The starting design is a 90-residue minibinder that lays its four-stranded sheet against 50S ribosomal protein L25 from Buchnera aphidicola.

Target: METILNVNIRNLIGTNNINKLKNQNKCPAILYSIENKSVPIELDEKEIFKLKFMKNIYLKKIFIILNKKKYLVKIKEIQRHVFKNNILHIDFLFIKQIY

Starting design: GESEDLSFGVSDAKNAEEGVAALRREIAERRLSKALSIDLIPLKEKGRAVIMIEFRNKDDPSRGYLLFLFFDDEAEARAMLAEAKRIASQ

Predicted structure:
Amino acid sequence: METILNVNIRNLIGTNNINKLKNQNKCPAILYSIENKSVPIELDEKEIFKLKFMKNIYLKKIFIILNKKKYLVKIKEIQRHVFKNNILHIDFLFIKQIY
Amino acid sequence: GESEDLSFGVSDAKNAEEGVAALRREIAERRLSKALSIDLIPLKEKGRAVIMIEFRNKDDPSRGYLLFLFFDDEAEARAMLAEAKRIASQ
Repeated sequence: METILNVNIRNLIGTNNINKLKNQNKCPAILYSIENKSVPIELDEKEIFKLKFMKNIYLKKIFIILNKKKYLVKIKEIQRHVFKNNILHIDFLFIKQIY
Repeated sequence: GESEDLSFGVSDAKNAEEGVAALRREIAERRLSKALSIDLIPLKEKGRAVIMIEFRNKDDPSRGYLLFLFFDDEAEARAMLAEAKRIASQ
């Protein structure tokens, strides 16, 4: 089964942006290149829900849709809430584009 | 089309002139071909925008490159967009 996440570019700057994401039920994330450049992105809670049931999440490649284009990524790291196991932040690694 | 290898660069631009300079620098340094797409993406934060440009490597068309240019002012991004289309089509 193919996992596809819809993501949007977000602003990097300002504590208000992070708080606004939490209030809007959005999860902050970062898309990294192999050259350690980064683009801040965000996902809706419903997109995060797709990840909760994945086995071997760090071993799998997944797809994101960004600006209506499909890209292959893998999960580099997930930060979770200590008690609630909710996903707080995701780091993605960019692999390639699929048109 | 499908790209086997894709990387990206990120720059900030205060105005259209800085955006054009960054674009010209990236094209030269990375030996980029004619752009495949150029998109302006307004951000939720008022007045901010990103220009996202897709290229291929001139020497190896299977290698792709995305350039993300972050602007504090959408008007400056739009001003740069017209010039970017001219530069990247050559």

Every structure and binding outcome here is computed, and none comes from an assay.

On the binder's first strand, Leu6 meets the target's Tyr71, Phe94, Lys96 and Gln97, while Phe8 nestles among target residues including Leu31, Tyr32, Val39 and Phe94. The binder's middle strands make polar contacts with the target's Asn67, Lys69, Gln97 and Tyr99. Its Leu43, Val50, Phe68 and Phe70 gather around target Ile9, and its Glu45 hydrogen-bonds to target Asn11. Each mutant is made from, and compared with, the best design so far, called the incumbent.

What does Glu4Ile do on the binder's first strand?

Prediction: The mutant outperforms the starting design in silico and becomes the incumbent. Glu4 only grazes the target's Ile95 and Lys96, whereas Ile4 makes a backbone-to-backbone hydrogen bond with target Gln97. Binder Glu2 gains a similar bond with target Tyr99, though binder Asp39 loses its salt bridge to target Lys69. Isoleucine favors extended backbones, so it may help the two chains pair.

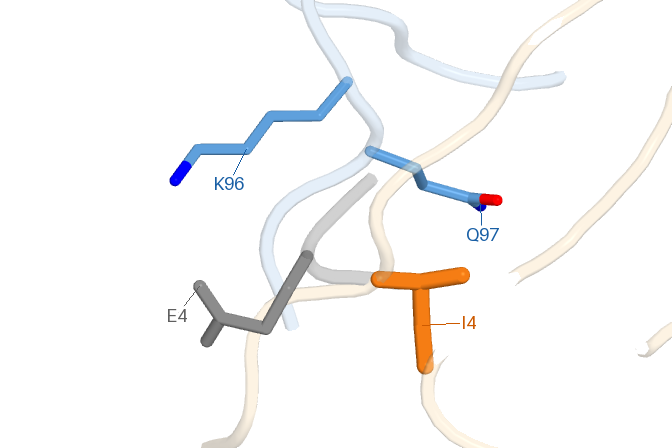
Glu4Ile beside target Lys96 and Gln97, with the old side chain gray, the new one orange and target residues blue. The close-ups each come from a single predicted structure, whose polar contacts are dashed; only those that persist from model to model count as bonds in the text.

How does Phe8Trp, further along that strand, fare?

Prediction: Predicted affinity is lower. Tryptophan keeps most of phenylalanine's contacts but loses target Ser38, and binder Met52 parts from target Tyr71. The larger ring probably fits this site less neatly.

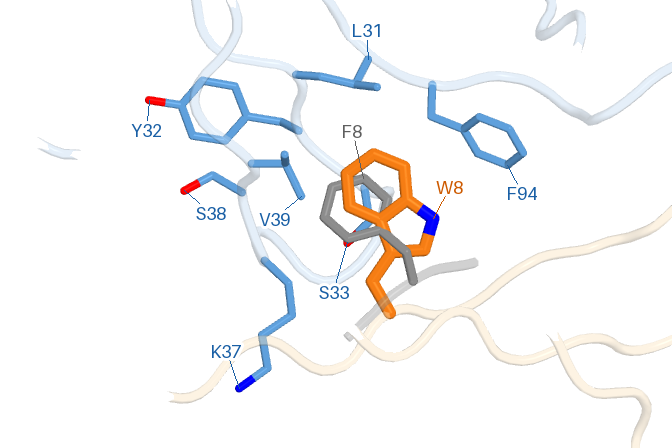
Phe8Trp among target Leu31, Tyr32, Ser38, Val39 and Phe94.

What about reversing a charge in the binder's opening loop with Glu2Lys?

Prediction: Predicted binding is about the same, and Glu2 stays. The backbone bond to target Tyr99 gives way to a glancing contact with Ile98, and binder Leu6 loses touch with target Gln97. Neither lost contact appears essential.

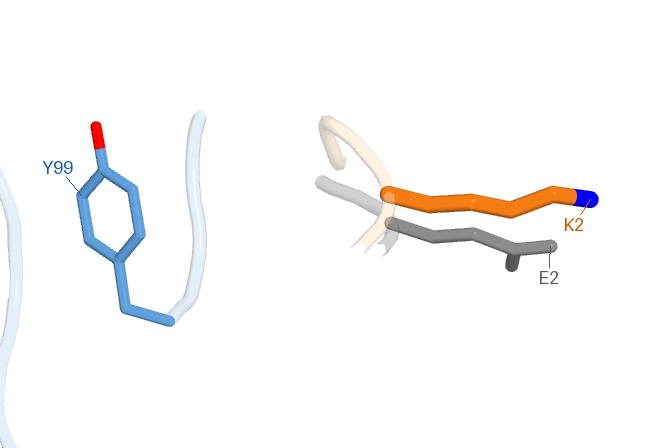
Glu2Lys near target Tyr99.

What happens when Phe8Glu puts an acid on the first strand?

Prediction: Predicted binding is far weaker. Where phenylalanine sits against the target's Leu31, Val39 and Phe94, the mutant cannot be placed reliably at all. The likely reason is the cost of stripping water from a charge in a largely nonpolar site.

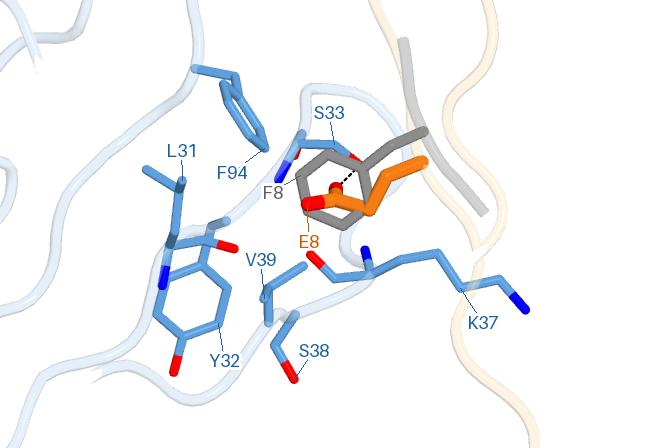
Phe8Glu with target Leu31, Tyr32, Val39 and Phe94.

How does a binder loop respond to Glu45Val?

Prediction: The mutant underperforms in silico by a wide margin. In the incumbent, Glu45 hydrogen-bonds to target Asn17; with valine, no dependable bound arrangement emerges. Valine's side chain cannot make that bond, and its branching may also strain the loop.

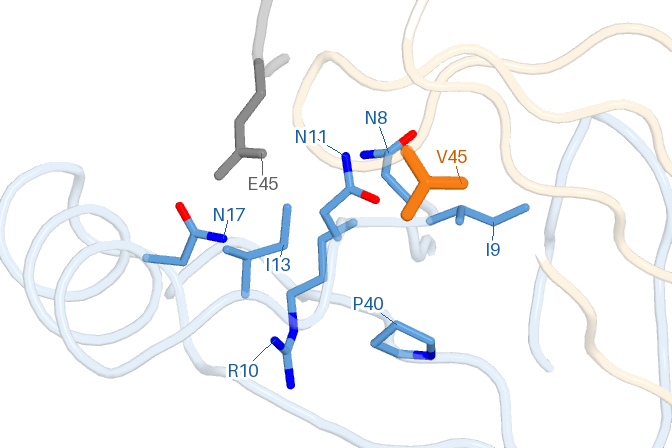
Glu45Val, overlaid on the incumbent's pose, near target Ile9, Asn11 and Asn17.

And Glu45Leu, at the same position?

Prediction: Predicted affinity is much lower. Leucine also lacks a polar group for target Asn17, and the complex is again uncertain. Since leucine branches further from the backbone, valine's shape alone seems unlikely to explain both results.

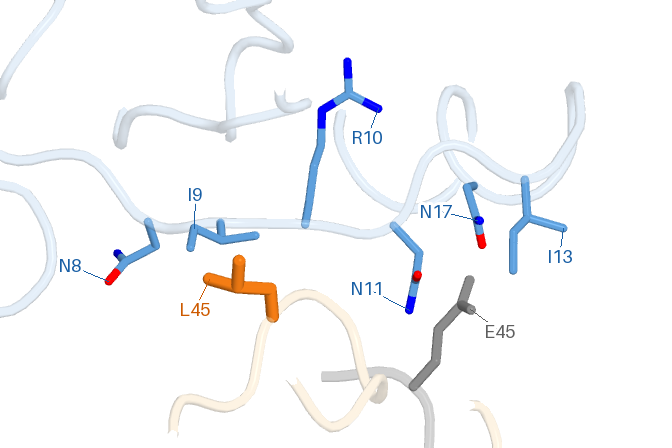
Glu45Leu, overlaid on the incumbent's pose, near target Asn11, Ile13 and Asn17.

What does a positive charge do there, in Glu45Arg?

Prediction: Predicted binding is weaker. The bond to target Asn17 disappears, and arginine finds no lasting partner. It costs less than valine or leucine, which suggests that polarity helps here and that glutamate's charge or reach helps further.

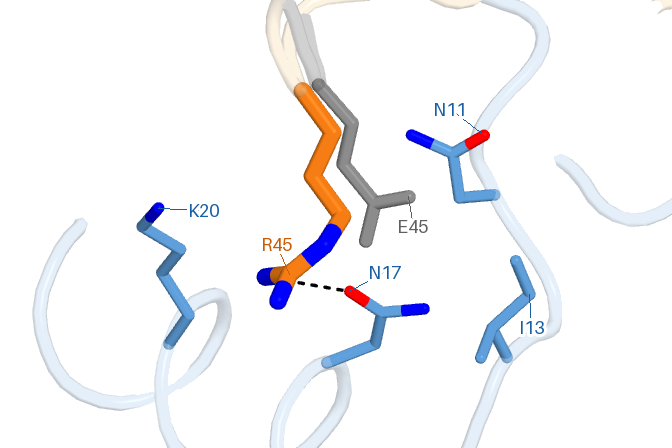
Glu45Arg with target Asn11, Ile13, Asn17 and Lys20.

How does Glu54Trp, on the third strand, compare?

Prediction: It underperforms the incumbent in silico. A salt bridge to target Lys69 is exchanged for a hydrogen bond to Gln97 and contact with Gln97 and Tyr99. Binder Phe68 picks up target Leu66, but binder Met52 loses both Leu66 and Tyr71. The new contacts apparently do not repay the lost charge pairing and disturbed packing.

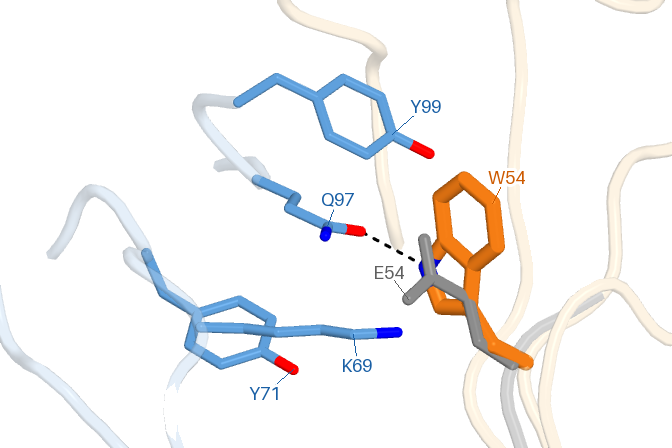
Glu54Trp among target Lys69, Tyr71, Gln97 and Tyr99.

What follows from Phe70Leu on the fourth strand?

Prediction: Predicted affinity is lower. Phenylalanine rests against target Ile9, while leucine holds no consistent contact, presumably because it is shorter. Elsewhere, binder Phe8 gains a backbone hydrogen bond to target Ser33, and binder Phe68 replaces Met52 against target Leu66, without making up the difference.

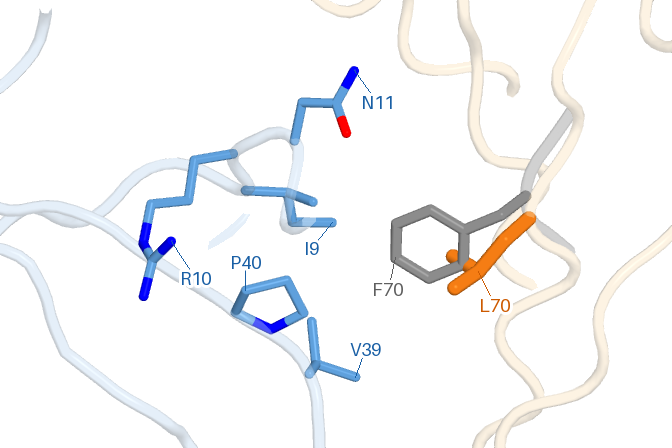
Phe70Leu near target Ile9, Val39 and Pro40.

What does Gly1Met do at the very start of the binder?

Prediction: Predicted affinity is essentially unchanged, so the mutation is not kept. Glycine skims target Tyr99, whereas methionine lies against target Phe63 and Ile98. Contacts made by a chain end may be worth little if it must give up mobility to make them.

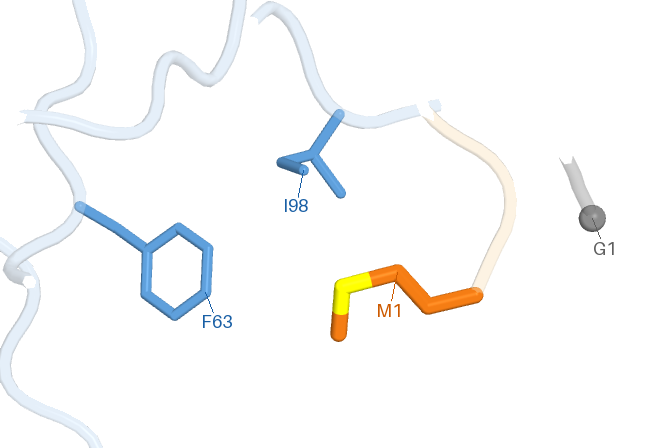
Gly1Met, with the incumbent overlaid on the mutant's pose, beside target Phe63 and Ile98.

How does the first strand take a neutral amide, Phe8Gln?

Prediction: The mutant's predicted binding is weaker. Glutamine hydrogen-bonds to the target backbone at Leu31 and Lys37 and still meets Ser33, Lys37 and Phe94, but the ring's packing with Leu31, Tyr32, Ser38 and Val39 is gone. Binder Phe70 gains target Leu12, while binder Met52 loses target Tyr71. Taken with tryptophan and glutamate, this points to a site suited to a nonpolar ring of phenylalanine's size.

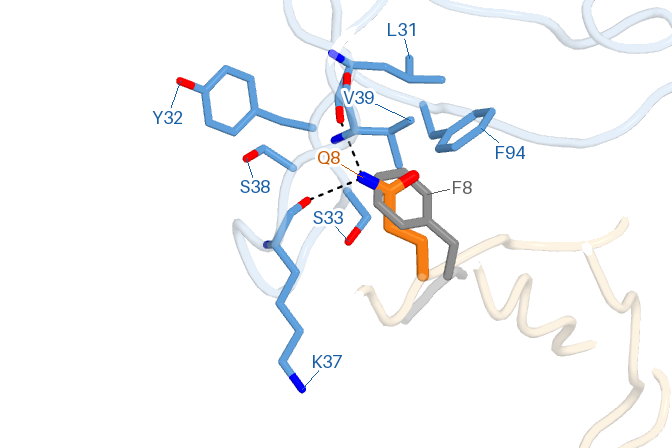
Phe8Gln among target Leu31, Ser33, Lys37 and Phe94.

What about a flexible side chain on the fourth strand, Phe70Met?

Prediction: This mutant underperforms in silico. Methionine only brushes target Ile9, where phenylalanine makes solid contact. Both it and leucine are hydrophobic, so the ring's broad, rigid face is probably what matters.

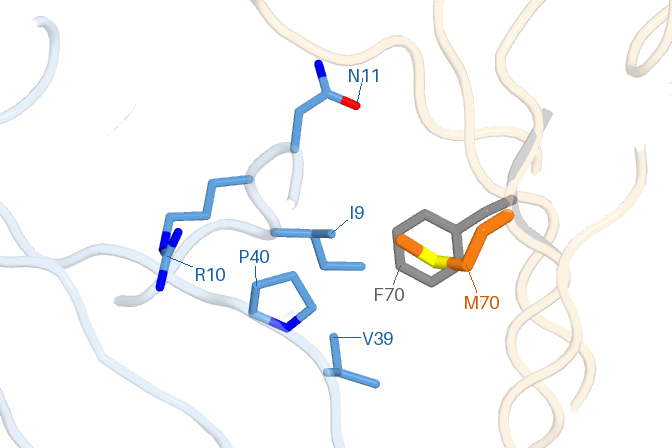
Phe70Met near target Ile9, Asn11 and Pro40.

What comes of Val10Phe on the first strand?

Prediction: Predicted affinity is far lower. Valine makes only light contact with the target's Lys37, Ser38 and Val39, and the mutant has no trustworthy placement. The contacts do not settle why, although a ring may be too bulky here.

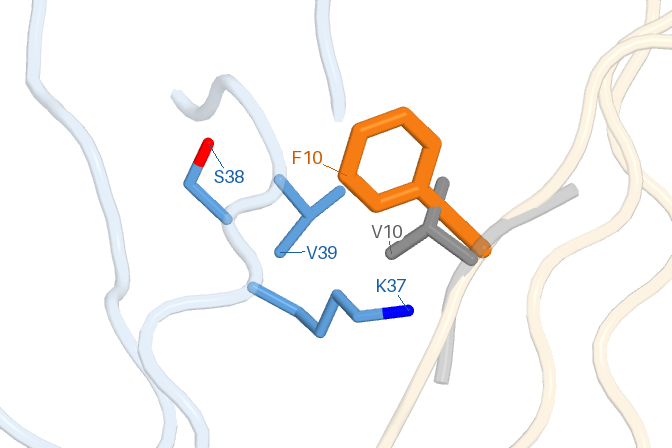
Val10Phe beside target Lys37, Ser38 and Val39.

How does Leu6Phe, on the same strand, perform?

Prediction: It roughly matches the incumbent in silico and is not carried forward. Phenylalanine retains leucine's contacts with target Phe94 and Gln97 but drops Tyr71, while binder Glu45 gains a hydrogen bond to target Asn11. There seems to be room for a ring, but no reward for it.

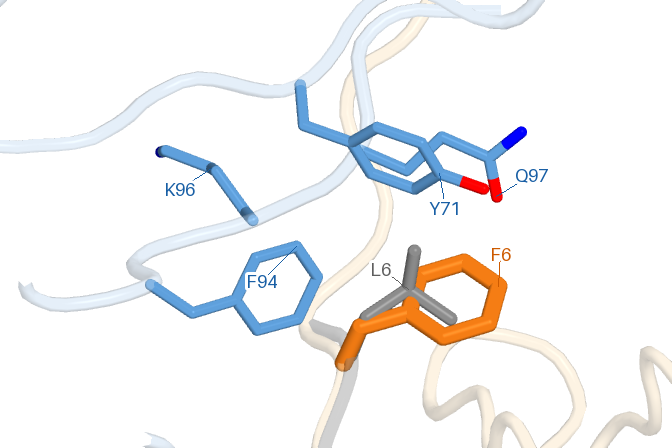
Leu6Phe with target Tyr71, Phe94, Lys96 and Gln97.

What is the effect of Asp39Tyr on the second strand?

Prediction: Predicted binding is weaker. Aspartate's hydrogen bond to target Asn67 is replaced by tyrosine leaning on Lys69, and binder Met52 separates from target Asn67 and Tyr71. As at binder position 54, a large aromatic seems a poor substitute for an acid with a polar partner.

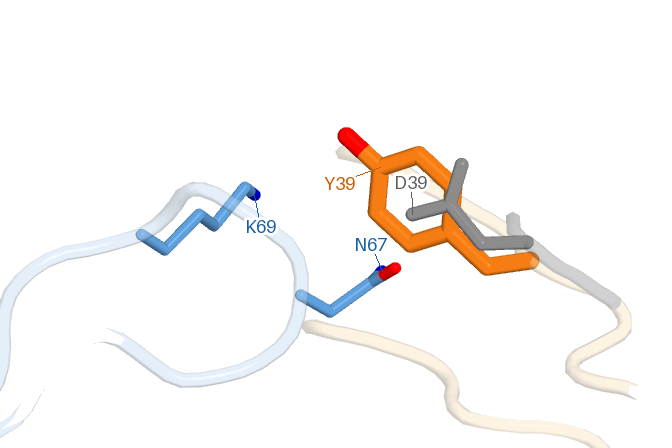
Asp39Tyr beside target Asn67 and Lys69.

Where does Phe68Asp, on the fourth strand, leave the design?

Prediction: It greatly underperforms in silico. Phenylalanine covers the target's Ile9 and Val39, whereas the aspartate mutant yields no convincing complex. A short, charged side chain is probably unable to shield that hydrophobic surface.

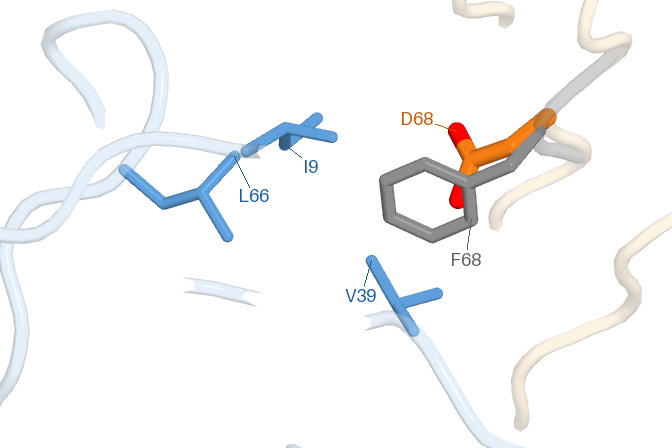
Phe68Asp, overlaid on the incumbent's pose, near target Ile9, Val39 and Leu66.

What happens with Ser3Ala, early in the first strand?

Prediction: Predicted affinity stays about level, and serine is retained. Its contact with target Lys96 becomes alanine's faint touch on Lys96, Gln97 and Ile98, and binder Glu45 gains a hydrogen bond to target Asn11. The hydroxyl appears to contribute little.

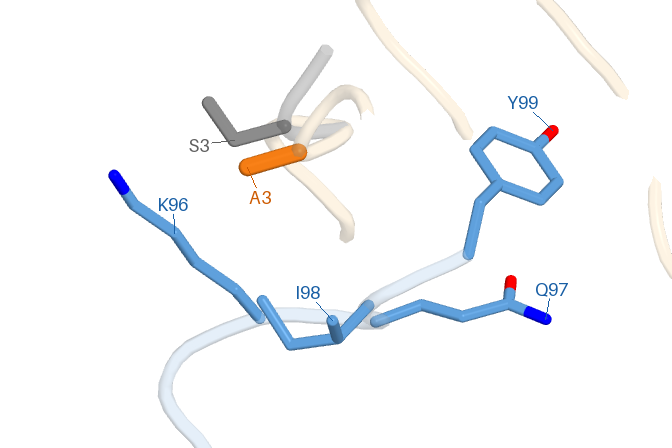
Ser3Ala alongside target Lys96, Gln97, Ile98 and Tyr99.

What does swapping isomers with Leu6Ile do on the first strand?

Prediction: Predicted binding is stronger, and this mutant becomes the incumbent. Isoleucine keeps the target's Phe94 and Gln97, adds Lys96 and makes a backbone-to-backbone hydrogen bond with Ile95. Both it and binder Met52 lose target Tyr71. Unlike leucine or phenylalanine, isoleucine branches at its beta carbon, which may hold the strand in a shape suited to pairing.

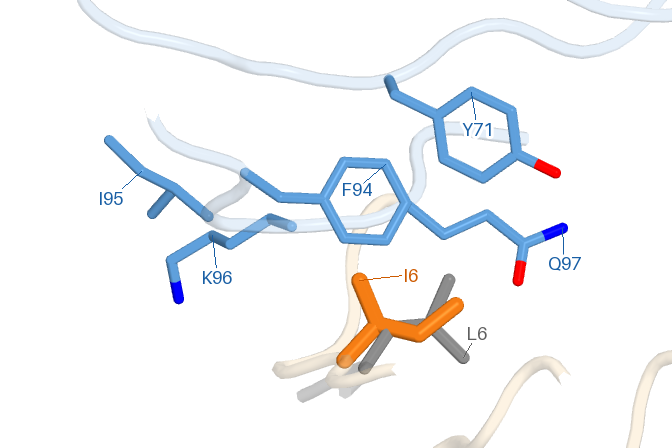
Leu6Ile with target Tyr71, Phe94, Ile95, Lys96 and Gln97.

The best design overall carries Glu4Ile and Leu6Ile. It far outperforms the starting design in silico, and its interface is modelled with confidence.

Final design: GESIDISFGVSDAKNAEEGVAALRREIAERRLSKALSIDLIPLKEKGRAVIMIEFRNKDDPSRGYLLFLFFDDEAEARAMLAEAKRIASQ

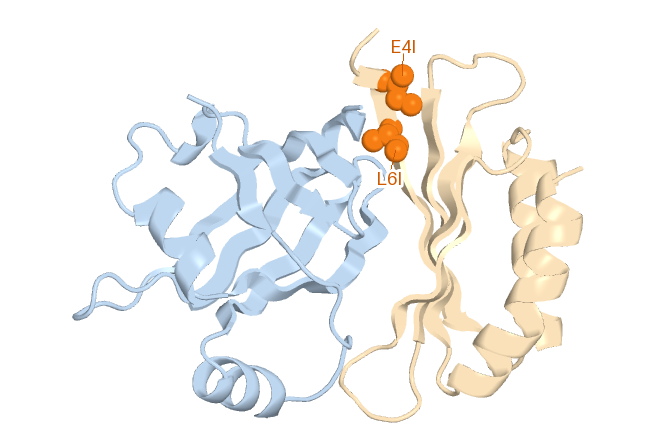
The whole final complex, with the target pale blue, the binder pale orange and the side chains from Glu4Ile and Leu6Ile as orange spheres.

What, then, does this target want from a binder? The predictions favor a first strand and opening loop that pair, backbone to backbone, with the target's Ile95, Gln97 and Tyr99, supported by isoleucine at binder positions 4 and 6. They favor phenylalanine at binder position 8, against target Leu31, Val39 and Phe94, and at binder positions 68 and 70, over target Ile9. Around these hydrophobic contacts they prefer acids on the binder: Asp39 for target Asn67, Glu54 for target Lys69, and Glu45 for target Asn11 or Asn17.

The mutations tried at binder positions 1 to 3 make little difference. The changes to avoid, by these predictions, are acids in place of the rings at positions 8 and 68, tryptophan or glutamine at 8, leucine or methionine at 70, nonpolar or positive side chains at 45, and bulky aromatics at 10, 39 or 54.